The target is a Mog1p/PsbP-like protein from Neocallimastigaceae.

Target sequence: MQRELFGGAITAVIPEAFRDASIIREVPDNQEVYVDINTDQSIIVELLEQAEEASNDECGLYHFKQLAEDNNAENFEIIKNEDIISQDIPNIKIESIKKLVLGKQIISKFNEKDPDAQNIVNIYLAVIRVPSIETDMLISYNCPVYIGSKSSSRTQSKEGQETISDELFKQLIKSFNVVDWELFN

Starting minibinder sequence: MSVEELKEKVRKAIEEDPFYGSTGLQVVLQQLTDEEVERLKEAFANDPKMLKRLIRYRLYGKKFRKRR

The predicted pose of the binder on its target:
């Protein structure tokens, strides 16, 4: 279903099963967070000032690594790091760098030290860098696909089941639309 | 707010964050004055990882407030 983000200045198609997390917790002004409580999947749209320490070629990887640090990931693996062609994100017509990063992060929750308690999270990350407004826009789709037998998240994600949806992410970025660029003024 | 209260608020925001990334930390940083942020930077001077996070999210995350 089409969702209004940032007061309607941005729109995107997010499945109905995903609920707006701001209803139940405080979310920072520069983020929109949607969660499917049945799969423990989440979608985060985050608006950041351009990270000047990251070159245009490396901005996708840079932001993926920063997220891994923020998640306190024990380790991560990059599966894909490539440009997004304009046909796959047709509503973003402004001069921009568009990167897709697909990777895995190994994240332990609740101070768990048992190897069976670790979570593998598949992450699709789109980074849209718009130099004219000095902005990095991040769209992440977080899919826990392995929950250790002792992880506190086990009951919401099934061990050994793949819950990732390439089609969900493709439709999300294809629909992603900045309706009002005055958001950035 | 005292430096010890600020540090506890940051620690709690990170540890209790149910989302992937920095949602809780950025909420806290958006509530602080510039002076409080500078005191946090001093308090974390010997923690370069945390110092980098504070600088990044204070500088980058605050710009895009909801307009309506």
């Amino acid at each position: 279903m089409q969702r209004e983000l940032f007061g309607g200045a941005i729109t995107a198609v997010i499945p109905e099963a995903f609920r707006d997390a701001s209803i139940i917790r405080e979310v920072p002004d520069n983020q929109e967070v949607y969660v499917d409580i049945n799969t423990d999947q989440s979608i985060i749209v985050e608006l950041l000032e351009q990270a000047e320490e990251a070159s245009n070629d490396e901005c996708g990887l840079y932001h993926f690594k920063q997220l891994a640090e923020d998640n306190n990931a024990e380790n991560f693996e990059i599966i894909k790091n490539e440009d997004i062609i304009s046909q796959d994100i047709p509503n973003i017509k402004i001069e921009s760098i568009k990167k897709l990063v697909l990777g895995k992060q190994i994240i332990s929750k609740f101070n768990e030290k048992d190897p069976d308690a670790q979570n593998i999270v598949n992450i699709y990350l789109a980074v849209i860098r718009v130099p004219s407004i000095e902005t990095d826009m991040l769209i992440s789709y977080n899919c826990p696909v392995y929950i250790g037998s002792k992880s506190s998240s086990r009951t919401q994600s099934k061990e050994g089941q793949e819950t990732i949806s390439d089609e969900l992410f493709k439709q999300l970025i294809k629909s992603f639309n900045v309706v009002d660029w005055e958001l950035f003024n | 707010m005292s430096v010890e209260e600020l540090k506890e608020k940051v620690r709690k925001a990170i540890e209790e964050d149910p989302f992937y990334g920095s949602t809780g930390l950025q909420v806290v940083l958006q509530q602080l004055t510039d002076e409080e942020v500078e005191r946090l930077k001093e308090a974390f001077a010997n923690d370069p990882k945390m110092l980098k996070r504070l600088i990044r999210y204070r500088l980058y995350g605050k710009k895009f407030r909801k307009r309506r």

All structures and outcomes here are computed predictions, which real binding may not follow.

## Candidate 1: R53->S

The R53->S substitution is predicted to reduce affinity greatly. R53, in the binder's fourth helix, forms a salt bridge with target D70, and the serine variant cannot be placed reliably on the target. Serine is short and uncharged, so losing that pairing is the likely cause.

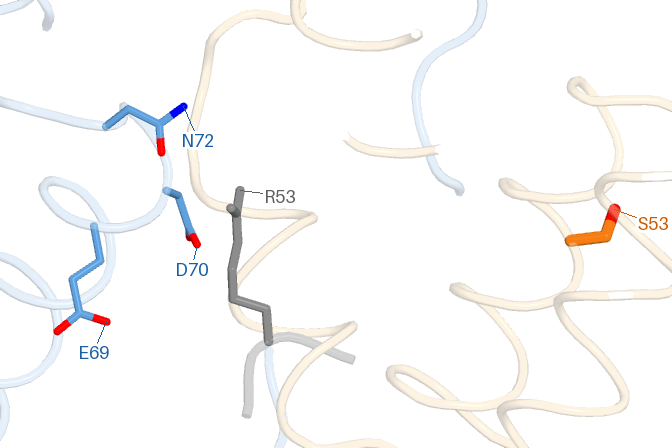
R53->S near target E69, D70 and N72, with the old side chain gray, the new one orange and target residues blue. Each close-up shows one of several predicted models, with close polar atoms joined by dashes; only those that persist from model to model count as bonds in the text.

## Candidate 2: Q30->E

In the modelled complex, the Q30->E variant binds far less favorably than the starting design. Q30, in the second helix, hydrogen-bonds to target N30 and the backbone of target D29. Glutamate cannot donate hydrogen bonds and brings negative charge toward D29, which may explain why no dependable binding arrangement emerges.

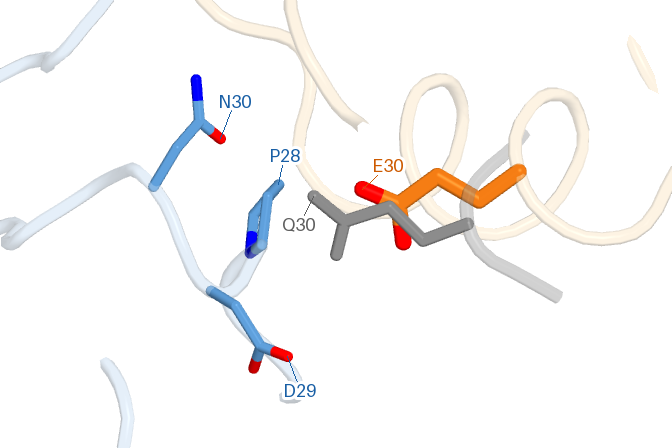
Q30->E beside target P28, D29 and N30.

## Candidate 3: Y60->H + R67->M

If Y60->H + R67->M is introduced, binding is expected to weaken sharply. Y60, in the fourth helix, rests against target L48 and E49, while R67, in the tail, pairs with target D180. Neither replacement holds a lasting contact, and binder F64 leaves target F184. Either substitution could be responsible.

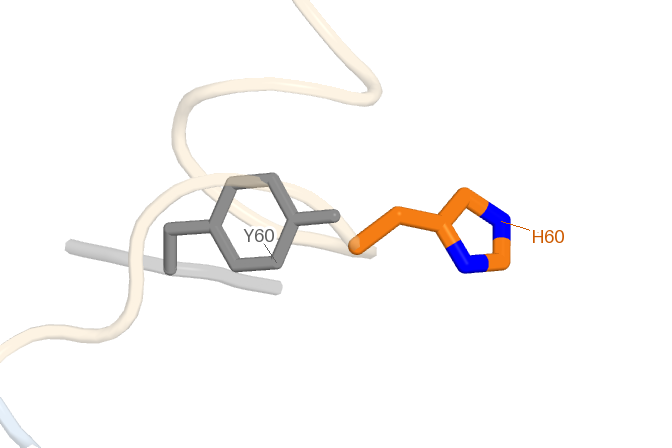
Y60->H, with no target residue near enough to draw.

## Candidate 4: Y60->K

The predicted affinity conferred by Y60->K roughly equals that of the starting design. Lysine keeps the contact with target L48 and forms salt bridges with target E46 and D70. However, the binder shifts, pulling its P18 and F19 off target R25. Gains and losses appear to cancel, and the starting design is kept.

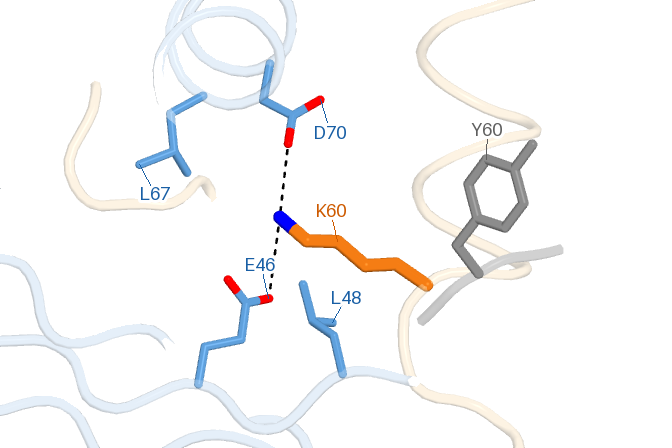
Y60->K among target E46, L48, L67 and D70.

## Candidate 5: Y57->F + R67->H

The Y57->F + R67->H substitutions greatly reduce computed affinity. Phenylalanine lacks the hydroxyl with which Y57, in the fourth helix, can hydrogen-bond to target D70. Histidine, shorter than arginine and mostly neutral, is a poor partner for target D180. The variant's placement is uncertain, and the two effects cannot be separated.

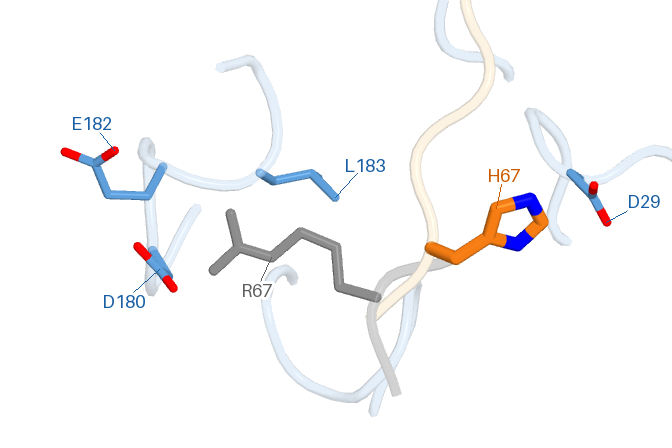
R67->H near target D29, D180, E182 and L183.

## Candidate 6: Q31->F

In the model, the Q31->F variant binds less favorably than the starting design. Binder Q31, in the second helix, hydrogen-bonds to target E26, whereas phenylalanine only leans against it. A nonpolar ring is probably a poorer neighbor for the carboxylate.

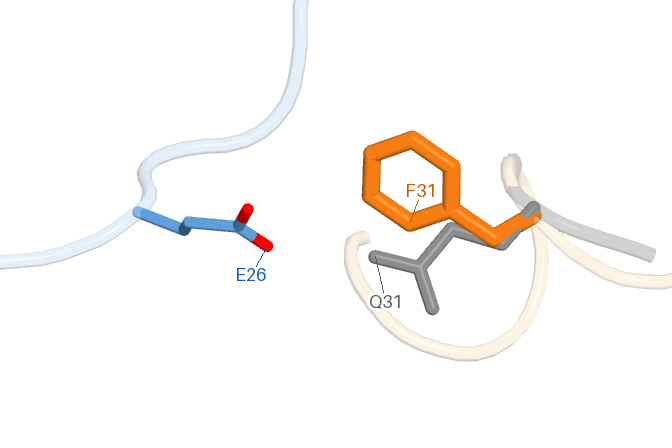
Q31->F beside target E26.

## Candidate 7: Y20->P + F64->A

With Y20->P + F64->A, binding is predicted to weaken greatly. Binder loop residue Y20 lies against target N71, I107, V121 and N142, and proline retains only N142. In the tail, F64 covers target N30, L47, L48, T135 and F184, but alanine reaches only L183. Lost aromatic packing probably explains the decline, though each site's share is unknown.

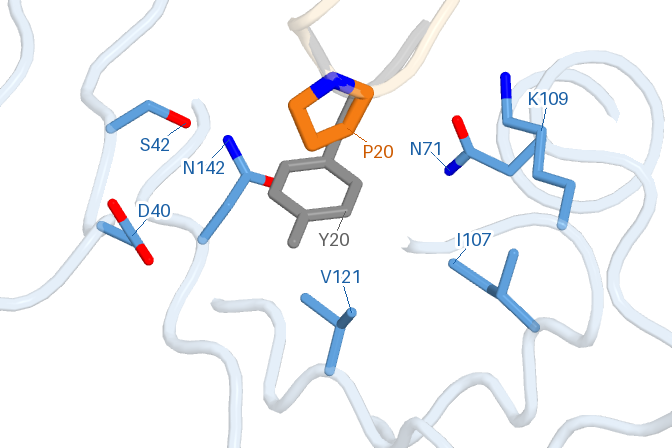
Y20->P near target N71, I107, V121 and N142.

## Candidate 8: F19->L + R67->H

The expected affinity conferred by F19->L + R67->H falls far below that of the starting design. Binder loop residue F19 nestles against target A21, R25, V33 and V35, a patch that leucine may fill less well. The arginine that pairs with target D180 is also gone. The model finds no reliable fit, and neither change can be singled out.

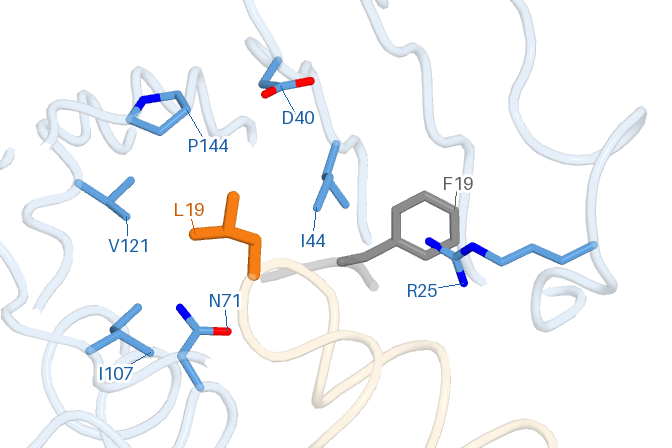
F19->L with target R25, I44, N71 and V121 among the surrounding residues.

## Candidate 9: T23->G

The T23->G substitution greatly reduces predicted affinity. T23, in the binder's second helix, touches target P28 and hydrogen-bonds to target Q31. Glycine still bonds to that glutamine through its backbone but has no side chain to meet P28. The lost packing, and perhaps a looser helix, may account for the result.

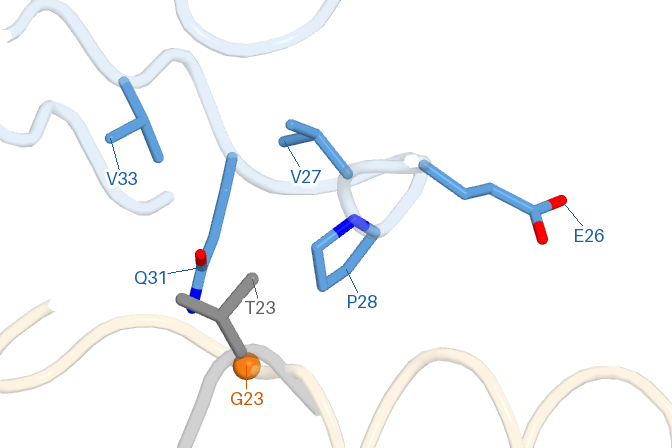
T23->G near target V27, P28 and Q31.

## Candidate 10: Y60->N

In the predicted complex, the Y60->N variant binds more favorably than the starting design. Asparagine keeps tyrosine's contact with target L48 and adds a hydrogen bond to the backbone of target E49. Binder T23 also settles against target Q31. A compact amide seems well suited to this strand's backbone, and the variant becomes the best design so far.

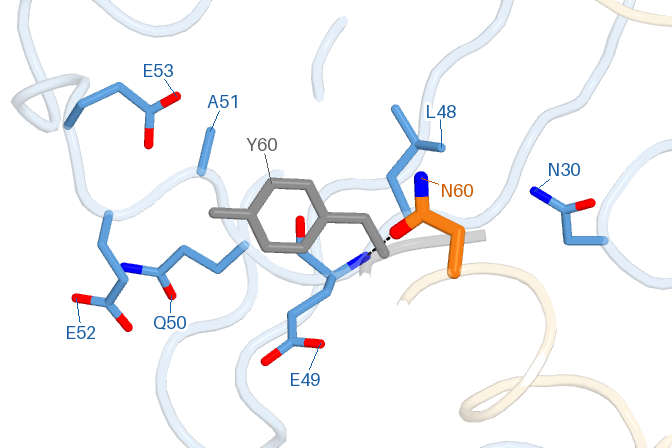
Y60->N near target N30, L48 and E49.

## Candidate 11: R67->H

If R67->H alone is added, binding is expected to weaken sharply. In the best design so far, R67 lies against target F6 and D29 and hydrogen-bonds to the backbone of target Q31. Histidine may be too short to do the same, and the variant has no trustworthy placement.

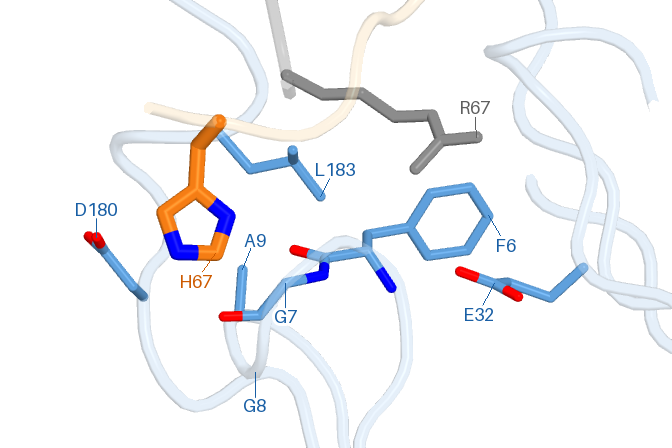
R67->H near target F6, E32, D180 and L183.

## Candidate 12: R56->Y

The computed affinity conferred by R56->Y trails that of the best design so far by a wide margin, with no reliable model of the complex. R56, in the fourth helix, now only grazes target Y62 and Q66, so its contacts explain little. Its positive charge may matter near this acidic surface.

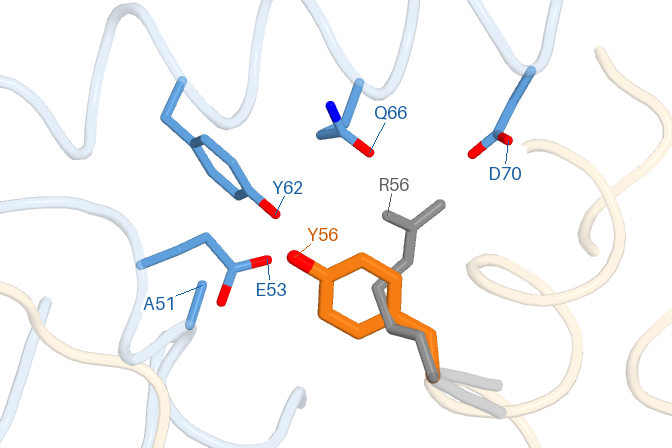
R56->Y near target Y62, Q66 and D70.

## Candidate 13: I55->K + R67->H

The I55->K + R67->H substitutions are predicted to enhance affinity, and both are carried forward. H67 gives up arginine's contacts and rests on target L183. Position 55, in the fourth helix, has no persistent target contact before or after.

Since R67->H alone fares badly in the same background, K55 appears to make the difference. The contacts do not show how, though added positive charge could complement the target's acidic face.

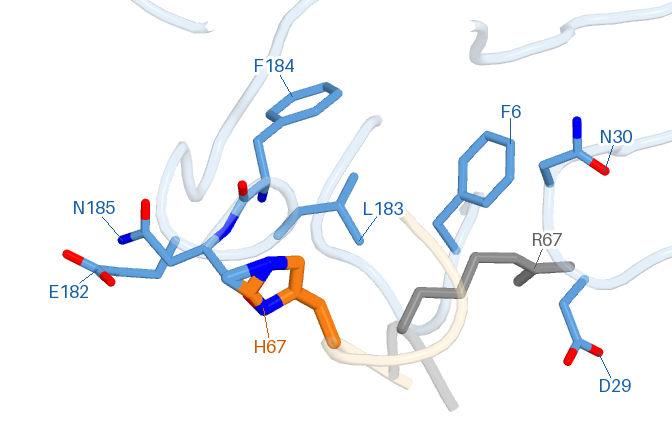
R67->H near target F6, D29, L183 and F184.

## Candidate 14: A43->G + N46->D

In the model, the A43->G + N46->D variant binds more favorably than the best design so far and replaces it. Neither position 43, in the third helix, nor position 46, in the following loop, holds a contact with the target. Binder Q31 even loses its hydrogen bond to target E26. The contacts leave the gain unexplained, and neither substitution can be credited alone.

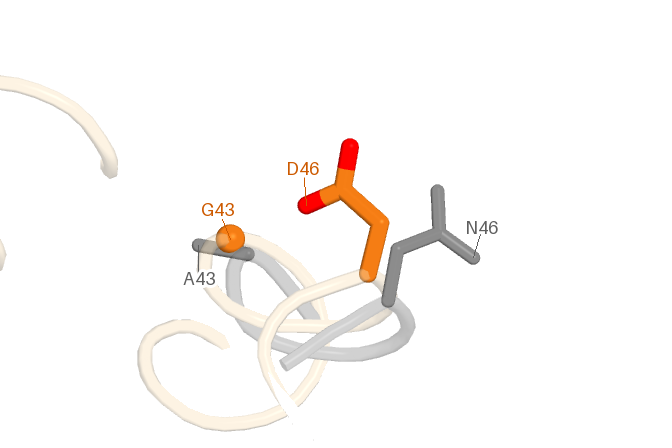
A43->G + N46->D, with no target residue near enough to draw.

## Candidate 15: Y20->A + F64->D

If Y20->A + F64->D is introduced, predicted binding weakens greatly. Y20 now also contacts target F110, whereas alanine merely brushes target I44, N71 and N142. Aspartate abandons the largely hydrophobic patch that F64 covers. As in candidate 7, removing both rings appears costly, without revealing which matters more.

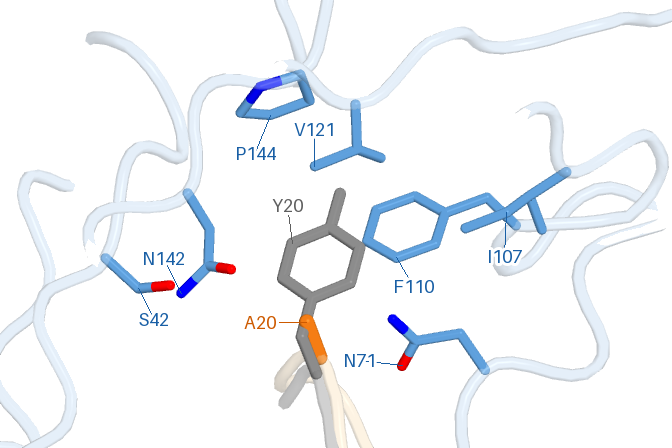
Y20->A near target N71, I107, F110, V121 and N142.

## Candidate 16: R53->N + G61->D

The modelled affinity conferred by R53->N + G61->D is far below that of the best design so far. N53 scarcely reaches target D70, so the salt bridge disappears. D61, also in the fourth helix, puts negative charge near target D29, where glycine has no stable contact. Both changes plausibly hurt, and candidate 1 suggests that losing R53 could suffice.

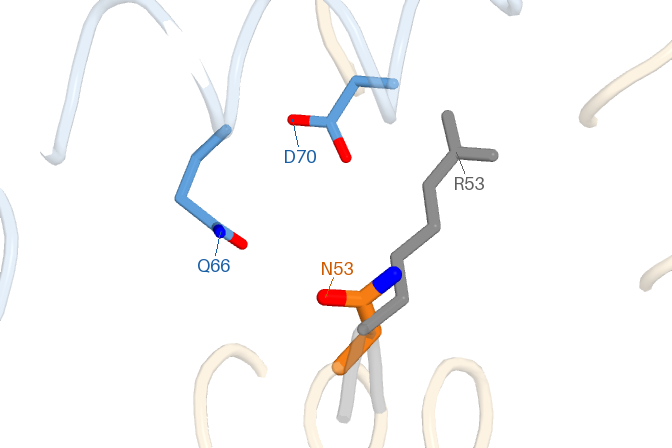
R53->N near target Q66 and D70.

## Candidate 17: Y57->L

The Y57->L substitution is about neutral for predicted affinity and is not carried forward. Leucine loses tyrosine's packing against target L48 and D70, along with the hydrogen bond to D70. New salt bridges, from binder R56 to target D70 and binder K63 to target E49, may compensate.

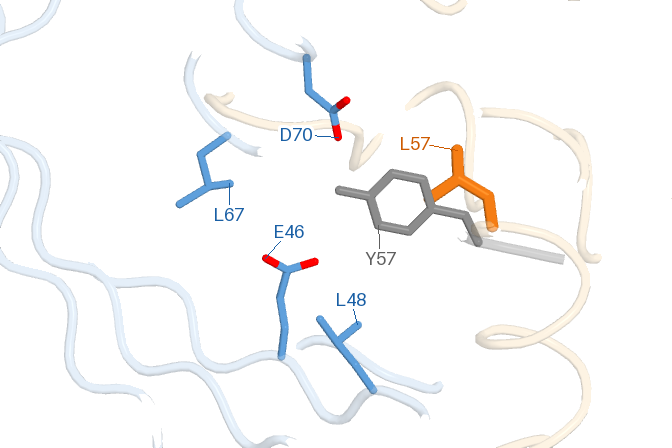
Y57->L near target E46, L48, L67 and D70.

## Candidate 18: G21->K

In the computed complex, the G21->K variant binds far less favorably than the best design so far. The backbone of binder loop residue G21 hydrogen-bonds to target N71. Lysine instead contacts target I44 and L67 and forms a salt bridge with target E46. The binder shifts, and its T23, Q30 and R56 lose contacts, suggesting that the long side chain fits only by disturbing the wider interface.

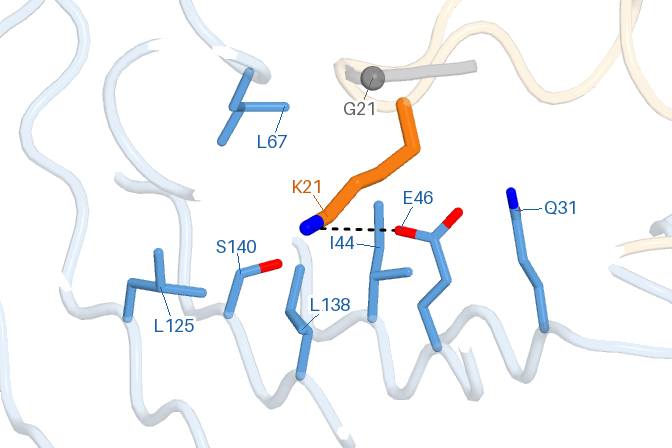
G21->K among target Q31, I44, E46 and L67.

## What the predictions favor

The best design overall is candidate 14, which carries A43->G + N46->D + I55->K + Y60->N + R67->H. It is predicted to bind far better than the starting design, with a confidently modelled interface.

Final sequence: MSVEELKEKVRKAIEEDPFYGSTGLQVVLQQLTDEEVERLKEGFADDPKMLKRLKRYRLNGKKFRKHR

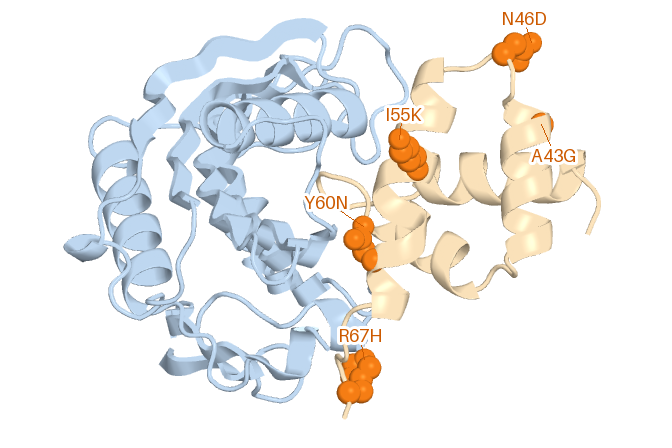
The final complex, with the target pale blue, the binder pale orange and side chains that differ from the start as orange spheres.

The predictions favor keeping the binder's aromatic residues on the target's hydrophobic patches: F19 on V33 and V35, Y20 on I107, F110 and V121, and F64 on L47, L48 and F184. Each was replaced only alongside another substitution, so their individual importance is inferred.

Polar contacts complete the interface. Binder R53 supplies positive charge to target D70, and R56 is preferred to tyrosine nearby. Small side chains suit binder positions 21 and 23, with glycine bonding to target N71 and threonine meeting target P28. Neutral amides suit binder position 30, beside target D29 and N30, and position 60, beside the E49 backbone. Y57 can give way to leucine, while H67 is favorable only in the company of K55.

The predictions disfavor shortening R53, placing acidic residues near target D29, putting phenylalanine at binder position 31, and removing the Y20 and F64 rings together. They also disfavor lysine at binder position 21, where a new salt bridge comes with a shift that disrupts existing contacts.